# Fitting a helical minibinder to a charged site on NudF

The site on the ADP-ribose pyrophosphatase NudF posed a problem of competition with water. Its helices, strands and loops presented many carboxylates, several arginines and only a few nonpolar side chains. A binder covering such a surface has to compensate for the water it strips from charged groups while keeping like charges apart.

Target sequence: MPRPVTPALAADTIIELIDYPGRPIVLIERANPPYGWAIPGGFVDVGERVEYAAIREAQEEVGLDVQLIALLGIYSDPNRDHRGHTVTACYVAEATGTPIAADDAKNCQLFKLDELPEPLAFDHAEVLAHYKLFRENGQVAPLPDKLDNR

Starting sequence of the 92-residue minibinder: GNEEIAAELKKLFRKYYKPAEKIVNKFEEEGELDLKEAKKLANKMRPVMAKMRKFFEANYEEEVDEELEDMIQKLLLVFYALLGAIEEIEAQ

Predicted starting complex, target first:
Amino acid sequence: MPRPVTPALAADTIIELIDYPGRPIVLIERANPPYGWAIPGGFVDVGERVEYAAIREAQEEVGLDVQLIALLGIYSDPNRDHRGHTVTACYVAEATGTPIAADDAKNCQLFKLDELPEPLAFDHAEVLAHYKLFRENGQVAPLPDKLDNR
Amino acid sequence: GNEEIAAELKKLFRKYYKPAEKIVNKFEEEGELDLKEAKKLANKMRPVMAKMRKFFEANYEEEVDEELEDMIQKLLLVFYALLGAIEEIEAQ
């Protein structure tokens, strides 16, 4: 019996470094397409909980042990990832220490919210705009204004 | 290249799948787990799982061998079942 045809599921984590002034976030500079700066994350494995994938990817990509504090939102625009149809669960997390980029990333750096880099990969500019609201007032990602998938 | 990575992953599947399956099945059937043995195997498998993940990320939209895909799915499921068994025992 054929399996359902579904989009890939990813988990991304906006990591606040709480031991640094201003609680900067960690972004990675992608070494492979799509190029640009990105929120750390990756695909959820079969058999793996989404929350565990978020924690695992933070450890693998930037060497940080994170504490998840919120689900910011689900990002599901079919065109958000030009490589293929992906959906991501984006978490907010806290960590301490110094991030270290994985071998397959070009770089990782700390950024204050008023000094975010360009370009941002995928739909991460939208994600980080929602995170700014979360940081200000605890508001998670709003529902899209338009739900028409045309 | 990707064919070399795929061949290596098939060899690692044959090495790790049956030992992991045996430990998981015993835990599921009998509630028993040799924690030292299970952790040792999980630690050996962890870099294999990371390599497989990177392979699929690099080949996200490419056609992959159906046999390889099935082997990797089985290995993923047994690995996370092994981690779950370890976690359950350690919580006691």

All structures and binding changes described here were predicted by a computational model, and none was observed experimentally. Each trial made one replacement in the template, meaning the best design at that point, and was judged against it.

## Trial 1: Y80L

Replacing Tyr80 in the binder's third helix with leucine decreased predicted affinity. The replacement removed an aromatic ring and a hydroxyl, but neither design could be placed reliably on the target, so no contact explained the loss.

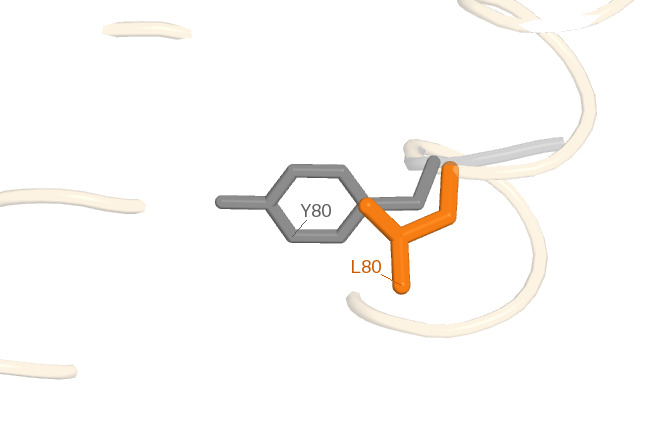
Y80L, with the old binder laid onto the new pose, the old side chain gray and the new one orange; target residues, blue in other close-ups, are too distant to be drawn. Throughout, dashed lines are the polar contacts of just the one model drawn; the text goes by what most predictions agree on, which may be fewer bonds.

## Trial 2: A50R

Arginine in place of Ala50, in the binder's second helix, left predicted affinity about the same. Unlike the template, the variant had a defined pose, in which Arg50 formed salt bridges with target Glu60 and Asp104. These pairings brought no net advantage, and alanine stayed.

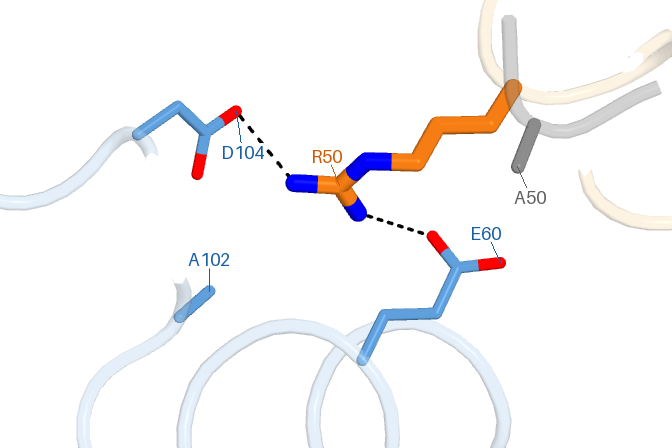
A50R with target Glu60, Ala102 and Asp104.

## Trial 3: R53M

With methionine replacing Arg53 in its second helix, the binder was less likely to bind, by the model. Losing a positive charge could plausibly matter against an acidic site, although both poses were too uncertain to support a structural explanation.

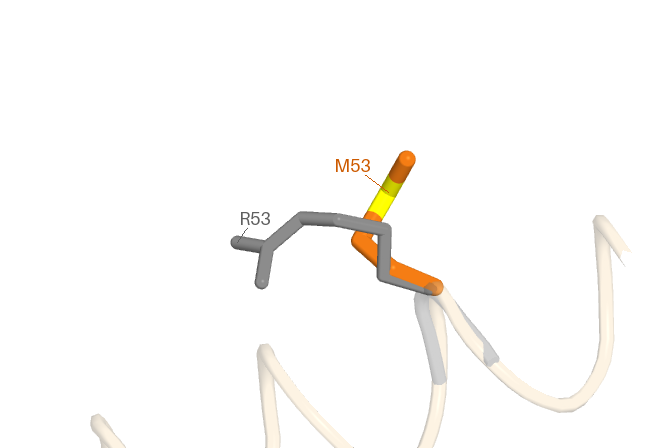
R53M, with the old binder laid onto the new pose and no target residue near enough to draw.

## Trial 4: K54W

Exchanging the neighboring binder residue, Lys54, for tryptophan was computed to be unfavorable. A flexible cation became a bulky, neutral ring system. Without a dependable placement for either design, the effects of charge and size could not be separated.

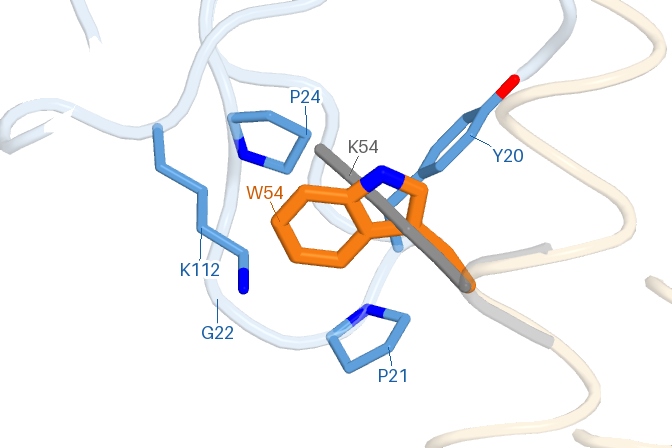
K54W, with the old binder laid onto the new pose, near target Tyr20, Pro21, Gly22, Pro24 and Lys112.

## Trial 5: I72Y

When Ile72 in the binder's third helix became tyrosine, predicted affinity increased. The previously uncertain complex took on a defined arrangement, with Tyr72 just grazing target Asp45. A longer side chain with a polar tip may have suited this acidic surface, though so faint a contact hardly explained the gain. I72Y was carried forward.

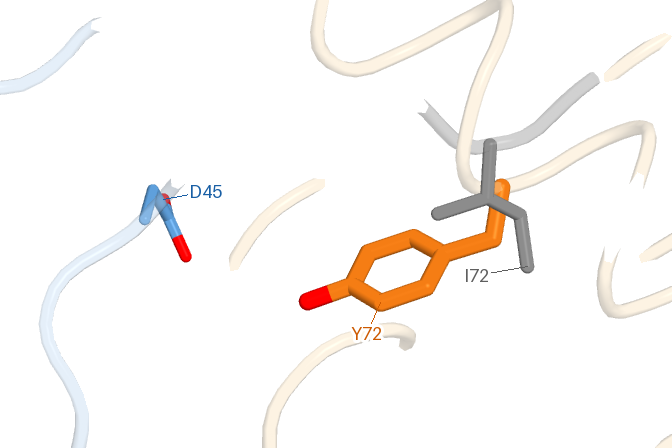
I72Y with target Asp45.

## Trial 6: A50R

The A50R replacement, repeated on the template containing Tyr72, was computed to be unfavorable. Binder Ala50 had lightly brushed target Glu60, and with arginine the model no longer settled on a pose. Arginine thus helped in neither background, suggesting that a nearby carboxylate was not sufficient reason to add a positive charge.

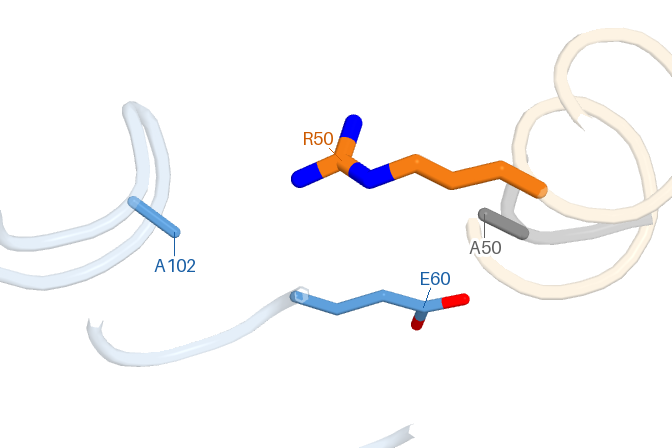
A50R with target Glu60 and Ala102.

## Trial 7: E87F

Phenylalanine at position 87, late in the binder's third helix, made the design far less likely to bind, by the model. Binder Glu87 had formed a salt bridge with target Arg49, and the variant had no reliable placement. Either the lost charge pair or the added nonpolar bulk could have been responsible.

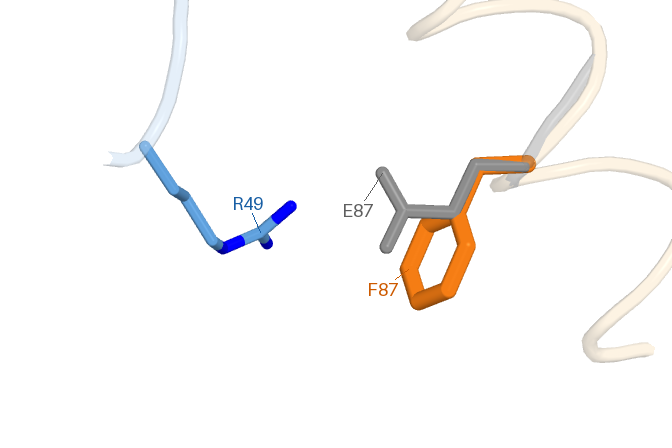
E87F, with the variant laid onto the earlier design's pose, beside target Arg49.

## Trial 8: E61Y

Changing Glu61, in the loop between the binder's second and third helices, to tyrosine was computed to be roughly neutral. Glutamate had only skimmed target Arg83, Gly84 and His85. Tyrosine lay against Arg83 and Gly84 and hydrogen-bonded to their backbone, but binder Tyr60 lost its packing against target Gly84 and Thr86. The gains and losses may have cancelled, and the template was unchanged.

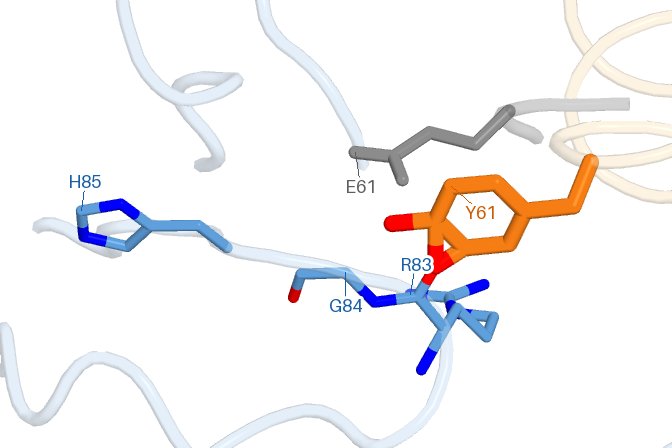
E61Y with target Arg83, Gly84 and His85.

## Trial 9: L76S

Serine replaced Leu76 in the binder's third helix, and predicted affinity increased greatly. Leucine had pressed a nonpolar side chain against target Asp45, whereas serine nestled against target Val46 and hydrogen-bonded to its backbone. The small hydroxyl-bearing residue probably allowed a closer fit without crowding the carboxylate.

Contacts shifted elsewhere too. Binder Tyr72 gained a hydrogen bond to target Asp45, binder Tyr60 traded packing for a hydrogen bond at target Thr86, and binder Glu61 settled against target Arg83. A close approach of like charges between binder Glu57 and target Glu57 disappeared. So did the salt bridge from binder Glu87 to target Arg49, which was apparently dispensable in this arrangement. L76S joined I72Y in the template.

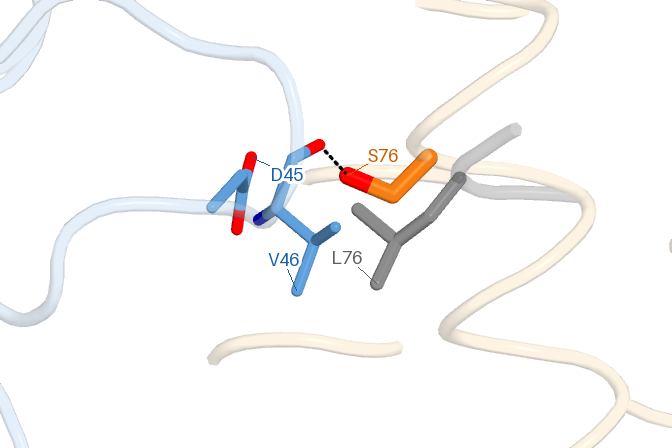
L76S with target Asp45 and Val46.

## Trial 10: Y60V

Shortening the binder's loop residue Tyr60 to valine decreased predicted affinity. Valine still rested against target Phe43, Arg83 and Gly84, but could not reproduce the hydrogen bonds to target Thr86 and the His85 backbone.

Binder Arg53 gained a salt bridge with target Glu57. Binder Glu57 hydrogen-bonded to the target's Phe43 backbone, but also moved back near the like charge of target Glu57. The new attractions seemed insufficient to cover these costs, and tyrosine stayed.

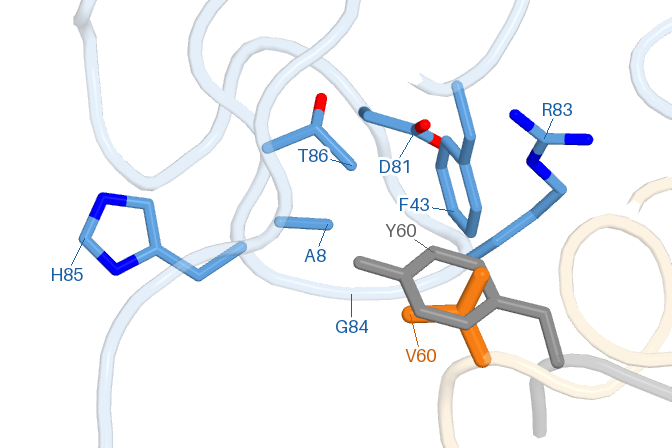
Y60V with target Ala8, Phe43, Asp81, Arg83, Gly84, His85 and Thr86.

## Trial 11: E61G

With glycine replacing loop residue Glu61, the binder was more likely to bind, by the model. Packing against target Arg83 dwindled to a marginal contact, so direct interactions did not explain the improvement. Tyrosine had also removed the negative charge here, without benefit on an earlier template, which pointed tentatively to glycine's small size or backbone freedom. E61G entered the template.

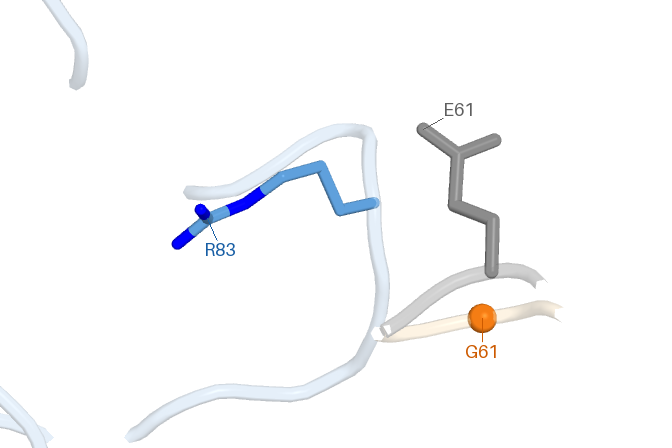
E61G with target Arg83.

## Trial 12: R53W

Tryptophan in place of binder Arg53 was computed to be strongly unfavorable. The arginine had formed salt bridges with target Asp45 and Glu60 while lying against target Arg56, despite their shared charge. With tryptophan, no dependable pose remained. Its rigid, neutral ring presumably could not substitute for a flexible cation spanning two carboxylates.

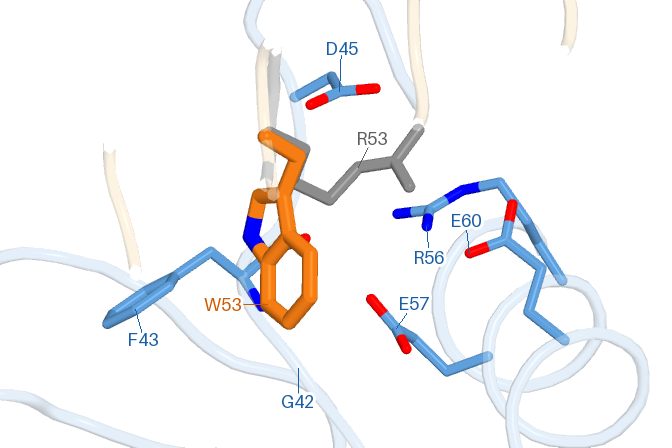
R53W, with the variant laid onto the earlier design's pose, among target Phe43, Asp45, Arg56, Glu57 and Glu60.

## Trial 13: R53Y

Tyrosine at the same binder position decreased predicted affinity sharply. The binder adopted a different pose, with Tyr53 against target Arg83 and the two salt bridges gone. Methionine, tryptophan and tyrosine had all fared worse than arginine, consistent with a need for positive charge here.

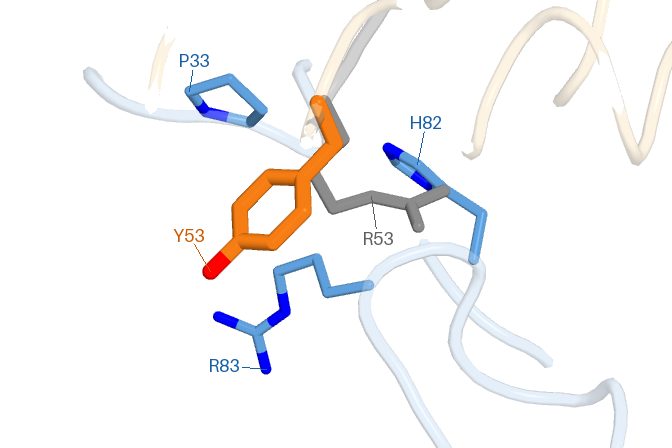
R53Y, with the old binder laid onto the new pose, near target Pro33, His82 and Arg83.

## Trial 14: S76D

Turning binder Ser76 into aspartate left the design much less likely to bind, by the model. Serine had hydrogen-bonded to the backbone of target Val46, while the variant could not be positioned with confidence. Aspartate lacks serine's hydroxyl donor and would probably be repelled by target Asp45. Together with the leucine comparison, this suggested a preference for a small, uncharged, polar side chain.

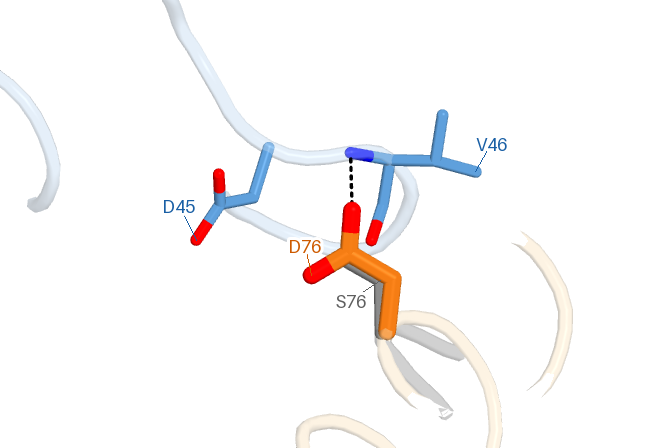
S76D with target Asp45 and Val46.

## Trial 15: Y80R

For arginine replacing binder Tyr80, the decrease in predicted affinity was large. Tyrosine had hydrogen-bonded to target Asp45 and Glu48 and packed against both, as well as Gly47 and Tyr52. Arginine formed salt bridges with the same two acids, but lost the packing against Asp45 and Tyr52 and came near the positive charge of target Arg56. Since leucine had also been unfavorable, the combination of ring and hydroxyl appeared to matter.

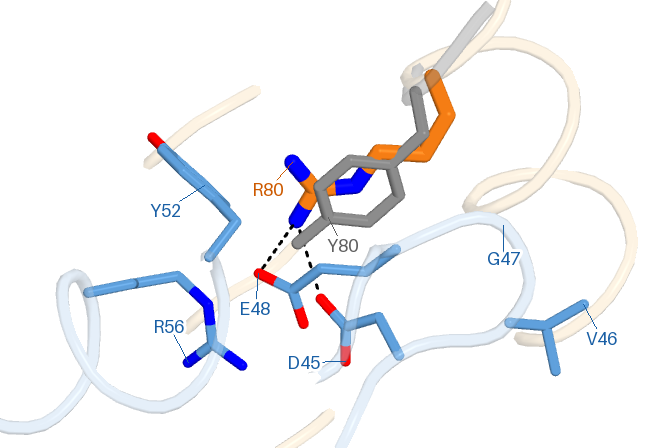
Y80R with target Asp45, Val46, Gly47, Glu48, Tyr52 and Arg56.

## Trial 16: Y60S

Replacing binder Tyr60 with serine was computed to be highly unfavorable. In this template, tyrosine lay against target Ala8, Phe43, Arg83 and Gly84 and hydrogen-bonded to Thr86 and the His85 backbone. Serine made only glancing contact with Arg83. It retained a hydroxyl, but apparently lacked the reach to use it and the bulk to fill the space.

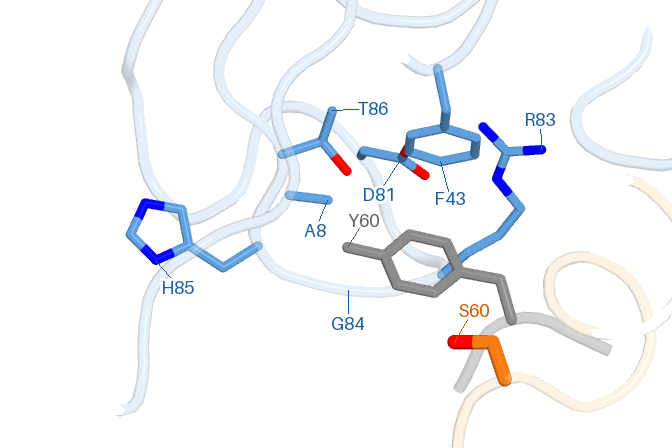
Y60S with target Ala8, Phe43, Asp81, Arg83, Gly84, His85 and Thr86.

## The final design and what the target favors

The best design was the template from trial 11, carrying I72Y, L76S and E61G. Its predicted affinity was far higher than that of the start, and its interface was modelled with confidence.

Final sequence: GNEEIAAELKKLFRKYYKPAEKIVNKFEEEGELDLKEAKKLANKMRPVMAKMRKFFEANYGEEVDEELEDMYQKLSLVFYALLGAIEEIEAQ

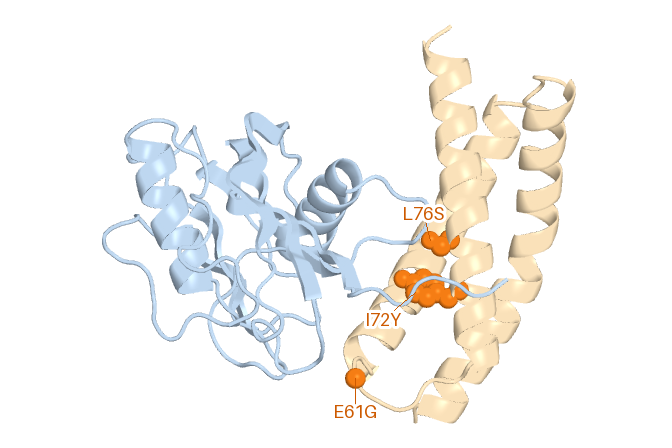
The whole final complex, with the target pale blue, the binder pale orange and the side chains that differ from the start as orange spheres.

On the binder's second helix, the predictions favored arginine at position 53, bridging target Asp45 and Glu60. Beside it, binder Lys54 paired with target Asp104, and binder Glu57, which was never varied, rested against target Phe43. In the binder's loop, they favored tyrosine at 60, for packing and hydrogen bonds near target His85 and Thr86, followed by glycine at 61.

On the third helix, the predictions favored neutral hydroxyl groups facing the target loop from Asp45 to Glu48. Binder Tyr72 hydrogen-bonded to target Asp45, the small Ser76 to the Val46 backbone, and Tyr80 to both acids. Binder Leu77, also never varied, added nonpolar contact with target Val46.

The predictions argued against neutral replacements at binder position 53, smaller residues at 60, nonpolar bulk or negative charge at 76, and giving up tyrosine at 80. On earlier templates, aromatic residues at 54 and 87 were also disfavored. New salt bridges from positions 50 and 80 brought no computed benefit, suggesting that even at this highly charged site, a charge helped only where the whole side chain fit.